# Editing a minibinder against ribosomal protein bS16

The target is bS16, a protein of the small ribosomal subunit, from Planctomycetota. Its binding site combines a nonpolar patch with a border rich in arginines. All structures and outcomes here come from computation and have not been checked by experiment.

Target sequence: MVRIRLQRQGRRNAPFYRLNAIDQRTRRDGRVIEALGWFNPLEKDAEKQLSLNGERIQYWLSVGAQPTETVRDMLGRAELLPAKMKEQWEADRKHARDVVEQKKAAAEAEAAAAAAGEGEKAQG

Starting binder, 89 residues: DEEEEEEEEAFKAIAELIKFIKRLIEERKLKNEEEFIRVFYTISEMYNFLDYMAEVSKNKEKVEELFDYLDDVEEKFLMQYLEFKEENQ

The binder starts with helices 2 and 3 against the patch, which includes target P15, Y17, F39, P41 and L42.

## E to S at position 45, Y to L at position 47

Design 1 replaces binder E45, which has no lasting target contact, and Y47, which rests against target R8. The predicted effect is positive, and this becomes the working design. L47 still meets that arginine, and binder S44 gains contact with target N13. Smaller side chains may let helix 2 settle better, though neither edit is tested alone.

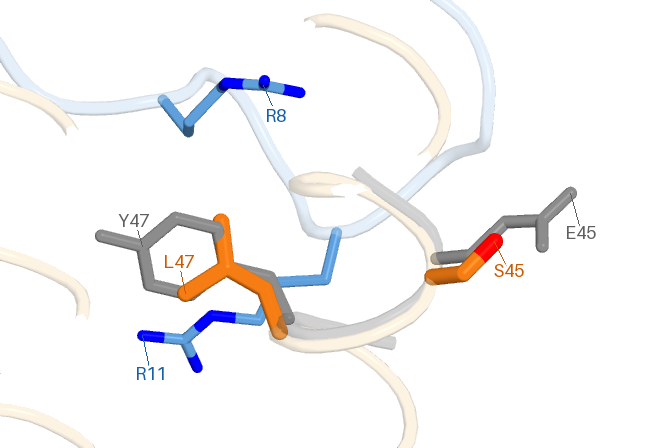
Y to L at position 47 and E to S at position 45 with target R8 and R11, showing old side chains in gray, new ones in orange and target residues in blue. In every panel, a dashed line is a polar contact in that particular model; the text goes by what most predictions agree on, which may be fewer bonds.

## L to D at position 47, E to Y at position 74

Binder L47 touches target R8, while E74 forms a salt bridge with that arginine and a hydrogen bond with target Y17. Replacing both is predicted to weaken binding. D47 takes over the salt bridge, but Y74 offers only packing, and binder F40 and S44 lose hydrogen bonds to target R8. Moving the charge apparently fails to replace this polar network.

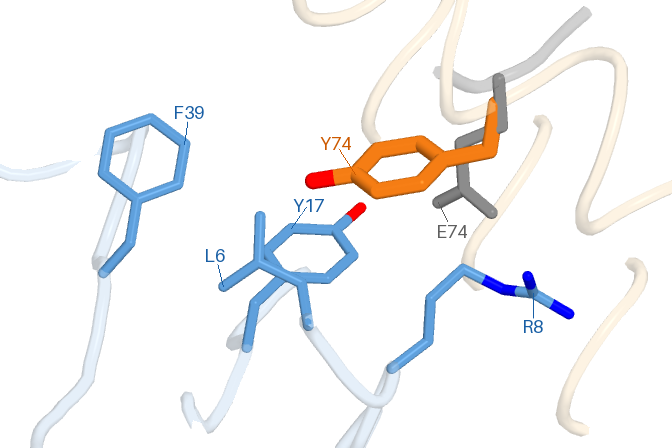
E to Y at position 74, with target R8 and Y17.

## E to K at position 33, F to L at position 40

Binder E33 grazes target P41, and F40 covers target P15, Y17 and P41. The edits bring a predicted loss. L40 keeps those partners and adds target L42, but K33 sits near the like-charged target K44, and some helix 3 packing disappears. Repulsion, loss of the ring or both could be responsible.

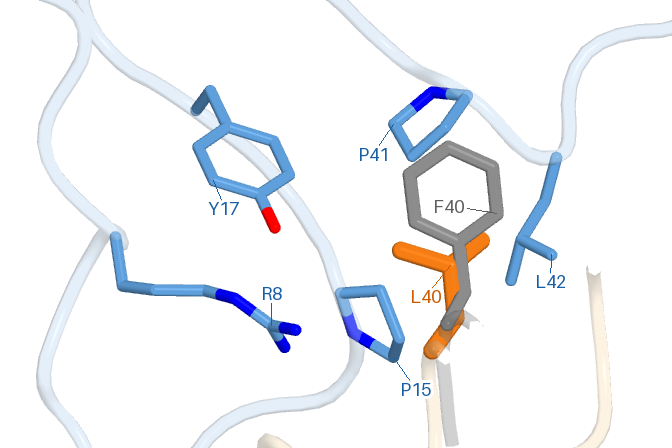
F to L at position 40, with target P15, Y17 and P41.

## F to L at position 67, D to E at position 71, L to F at position 78

Binder F67 leans on target R28, D71 pairs with target R5, and L78 touches target Y17 and T70. Design 4 is predicted to be damaging. The binder shifts: F78 reaches across the nonpolar patch, E71 pairs with target R11 and R28 instead, and L67 makes little contact. Binder I37 and F40 lose contacts with target L42 and Y17 respectively, which may outweigh the new packing.

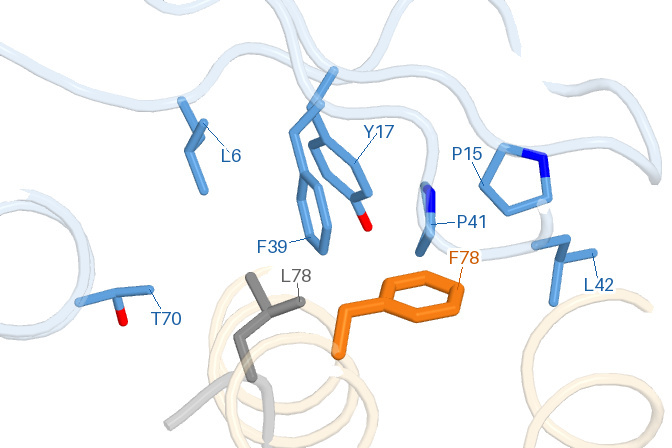
L to F at position 78, with target P15, Y17, F39 and P41.

## F to Y at position 40, M to R at position 79

Binder F40 sits on the nonpolar patch, and M79 lies along target E69, T70 and D73. Here the predicted effect is negative. Y40 adds a hydrogen bond to the backbone of target P15, and R79 pairs with both acids but approaches target R72. That repulsion, or the cost of stripping water from polar groups, may exceed what the new bonds return.

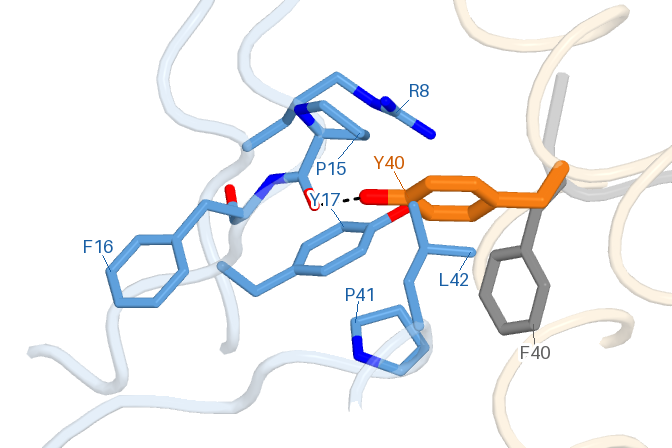
F to Y at position 40, with target R8, P15 and Y17.

## F to E at position 67, L to Q at position 78

Design 6 puts polar residues in place of binder F67, against target R28, and L78, against target Y17 and T70. The predicted loss is large. The binder cannot be placed reliably, so its new contacts are unknown. Removing nonpolar surface from helix 3 is a plausible cause.

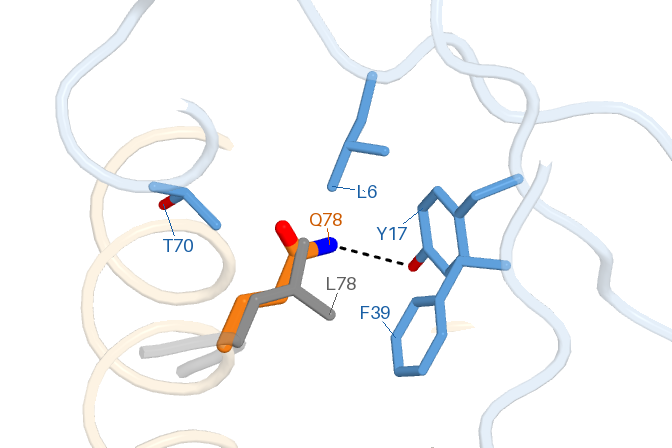
L to Q at position 78, with target Y17, F39 and T70.

## E to L at position 86, E to F at position 87

Binder E86 forms salt bridges with target R77 and R93, while E87 has no regular partner. These edits are predicted to weaken binding, leaving design 1 as the working design. L86 touches target Q49 and F87 lies against target R77, but such packing probably makes a poor substitute for charge pairing.

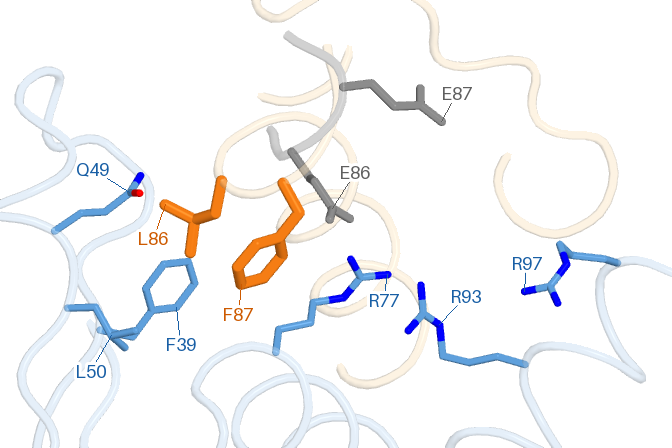
E to L at position 86 and E to F at position 87, with target Q49, R77 and R93.

## E to Q at position 75, L to M at position 78

Binder E75 hydrogen-bonds to target T68 and T70, and L78 contacts target Y17 and T70. Design 8 is predicted to be advantageous, and both edits are kept. Q75 bonds to the backbone of target E69, while M78 extends its packing to target L6 and F39. Flexible methionine may fit this surface well, and a neutral amide may suit the neighboring target acid.

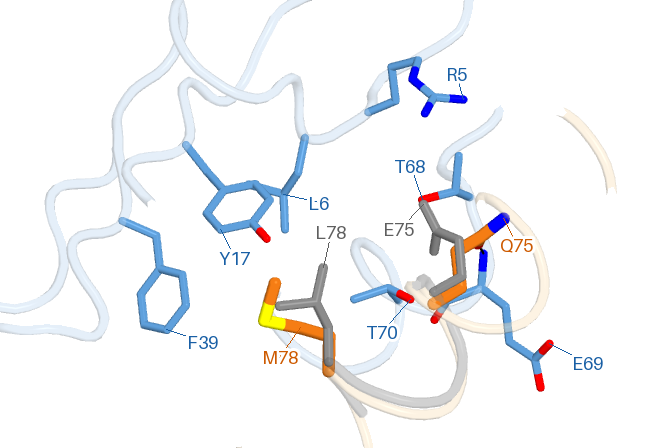
E to Q at position 75 and L to M at position 78, with target L6, Y17, F39, E69 and T70.

## R to F at position 28, D to E at position 71, K to L at position 85

Binder R28 and K85 only brush target V100 and Q49 respectively, whereas D71 pairs with target R5. The predicted effect is strongly negative. The binder moves, E71 loses the salt bridge, and neither F28 nor L85 finds substantial contact. Glutamate keeps the charge, but its extra carbon may put that charge in an unhelpful place.

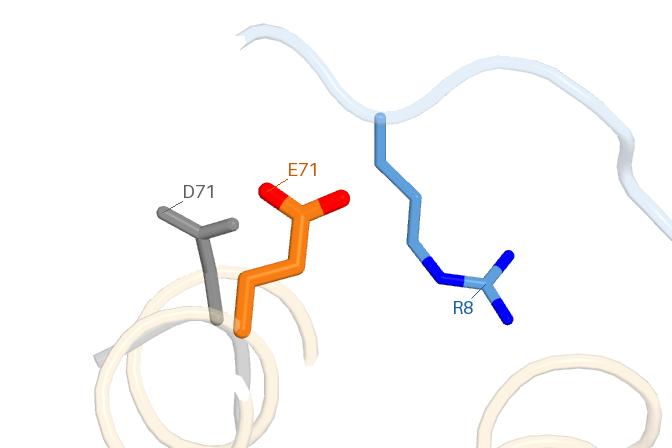
D to E at position 71 with target R8, the old binder laid onto the new pose.

## D to E at position 71, L to F at position 82

Design 10 lengthens binder D71, the partner of target R5, and enlarges L82, which touches target M74 and R77. It is predicted to be severely damaging. No dependable bound arrangement emerges, so contacts cannot explain the result, although E71 also appears in two earlier losses.

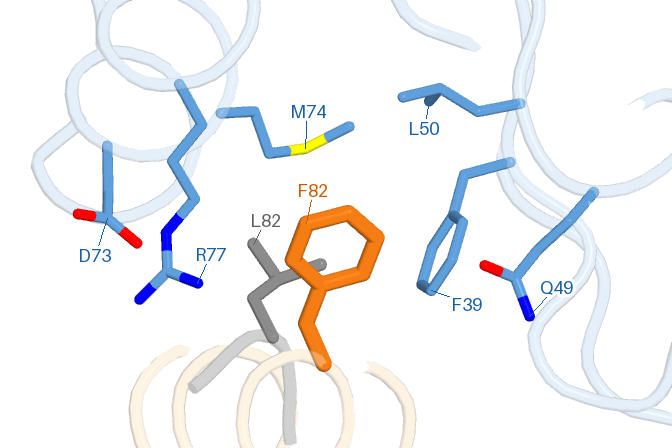
L to F at position 82, with target F39, M74 and R77.

## Y to E at position 41, E to F at position 83

Binder Y41 spreads over target N13, A14, P15 and L42, while E83 hardly reaches target R77. A large predicted loss follows, and the binder's placement becomes uncertain. One possible reason is that a charged side chain cannot stand in for a ring on this largely nonpolar surface.

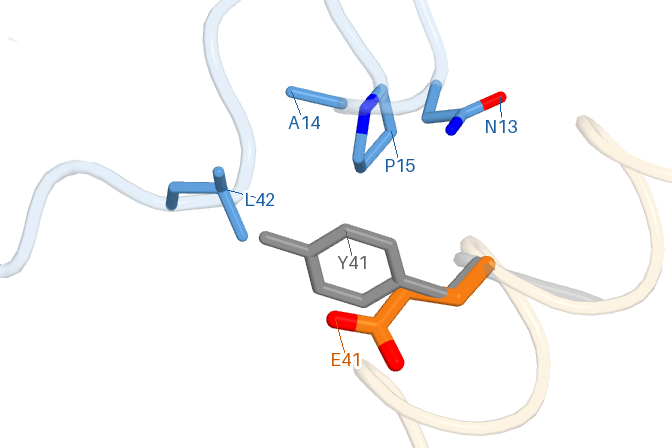
Y to E at position 41 with target N13, A14, P15 and L42, the variant laid onto the earlier design's pose.

## E to R at position 33, K to R at position 85

Binder E33 and K85 make only glancing contact with target P41 and Q49 respectively. The two arginines are predicted to strengthen binding, making design 12 the working design. R33 hydrogen-bonds to the backbone of target P41, L42 and E43, and R85 to target Q49 and the A46 backbone. Arginine's broad hydrogen-bonding tip may matter more than its charge, since lysine shows no such bonds at either position.

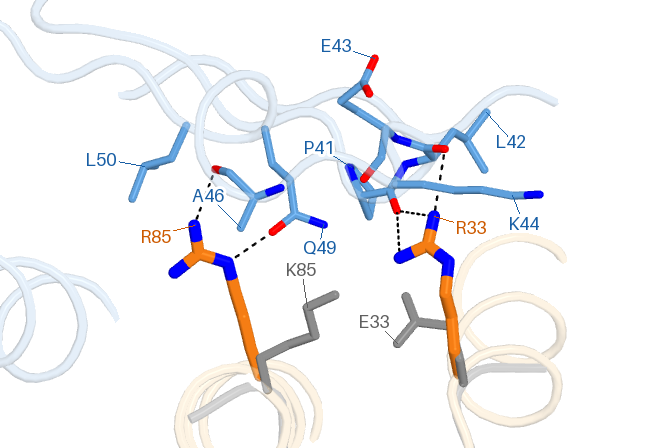
E to R at position 33 and K to R at position 85, with target P41, L42, E43, A46 and Q49.

## R to F at position 28, Y to I at position 41, D to E at position 71

Binder R28 now has no persistent contact, Y41 covers target N13, P15 and L42, and D71 still pairs with target R5. This combination is predicted to weaken binding greatly. F28 finds no partner, I41 retains only target L42, and E71 trades the salt bridge for contact with target Y17. Both the reduced coverage and the broken pair may contribute.

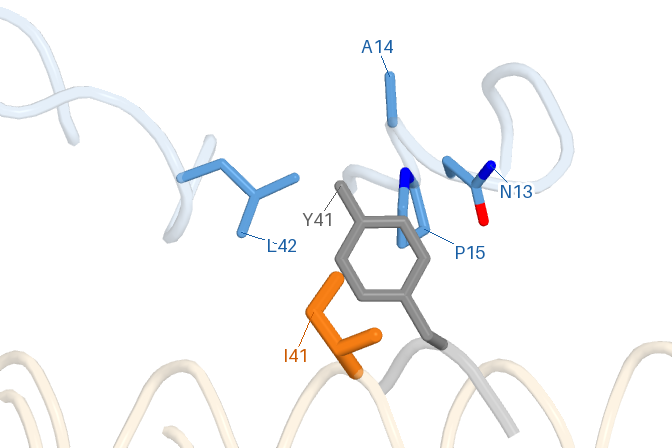
Y to I at position 41, with target N13, P15 and L42.

## M to I at position 79, L to F at position 82, R to L at position 85

Binder M79 touches target E69, T70 and D73, L82 meets target M74 and R77, and R85 bonds to target A46 and Q49. The result is a predicted gain, and all three edits enter the working design. I79 keeps the same partners, F82 adds target F39 and T70, and L85 also meets F39. A fuller nonpolar cluster around that target ring probably repays the lost hydrogen bonds. F82 is evidently acceptable here, which casts more suspicion on E71 in design 10.

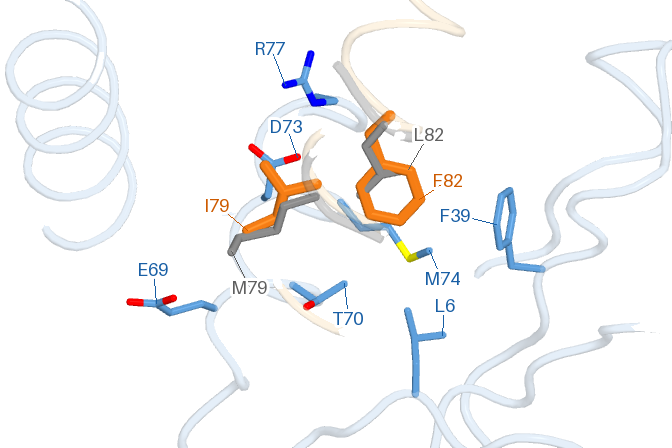
L to F at position 82 and M to I at position 79, with target F39, T70, M74 and R77.

## E to R at position 64, F to R at position 82

Binder E64 pairs with target R28, and F82 nestles among target F39, T70, M74 and R77. Design 15 is predicted to be highly damaging. R64 loses the salt bridge and approaches target R27, while R82 keeps only target F39. Charge repulsion and lost packing are both likely costs.

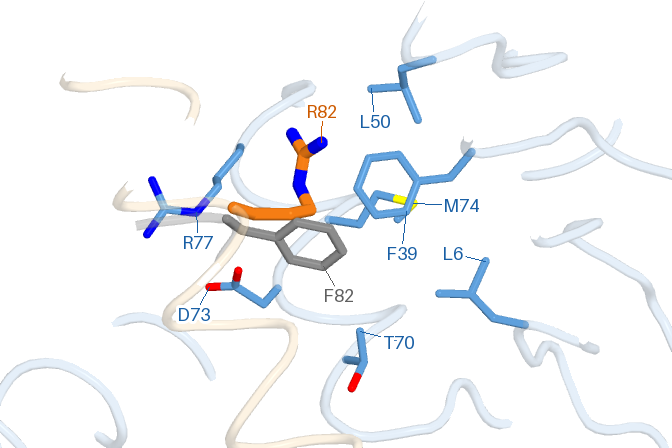
F to R at position 82, with target F39, M74 and R77.

## Y to W at position 81, E to A at position 86

Binder Y81 contacts target F39 and P41 and hydrogen-bonds to the latter's backbone, while E86 pairs with target R77. The edits produce a large predicted loss and are dropped. W81 retains only packing against target P41, and A86 scarcely reaches the arginine. Losing both polar anchors, along with the ring contact, may account for the decline.

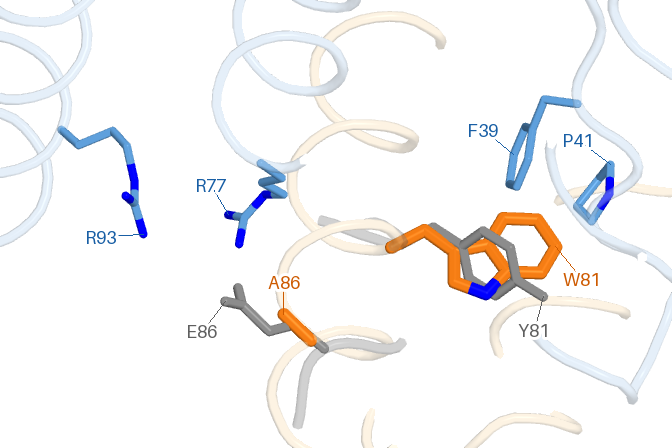
Y to W at position 81 and E to A at position 86, with target F39, P41 and R77.

## The resulting binder

Design 14 is the best overall, with a large predicted gain over the start. It carries R33, S45, L47, Q75, M78, I79, F82 and L85.

Final sequence: DEEEEEEEEAFKAIAELIKFIKRLIEERKLKNREEFIRVFYTISSMLNFLDYMAEVSKNKEKVEELFDYLDDVEQKFMIQYFEFLEENQ

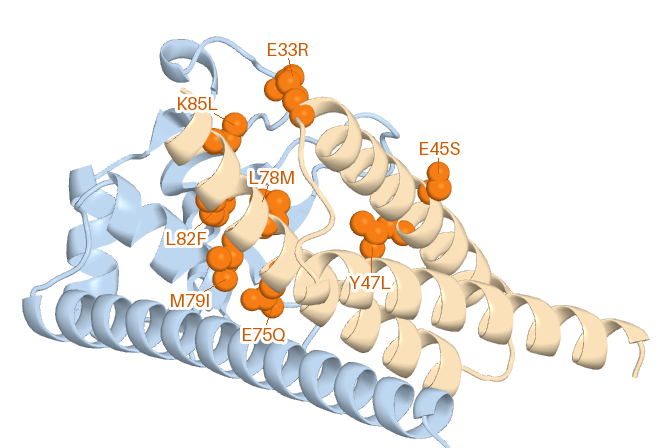
The final complex, with the target in pale blue, the binder in pale orange and side chains that differ from the start as orange spheres.

## What this target wants

The predictions favor a nonpolar center with acids around it, although edits always come in groups, so single-position preferences remain inferences. On helix 2, aromatic F40 and Y41 cover the surface around target P15. On helix 3, M78, Y81, F82 and L85 surround target F39, while Q75 and I79 lie against target T70.

At the border, binder D51 and E55 pair with target R11, and binder E64, D71, E74 and E86 pair with target R28, R5, R8 and R77 respectively. Arginine appears useful where it can bond to target loop backbone, as at binder position 33.

The predictions argue against charged or small polar residues at binder positions 41, 78 and 82, against replacing F40 or Y81, and against removing the acids that face target arginines. They also favor keeping the short aspartate at position 71, since every design with glutamate there is a predicted loss.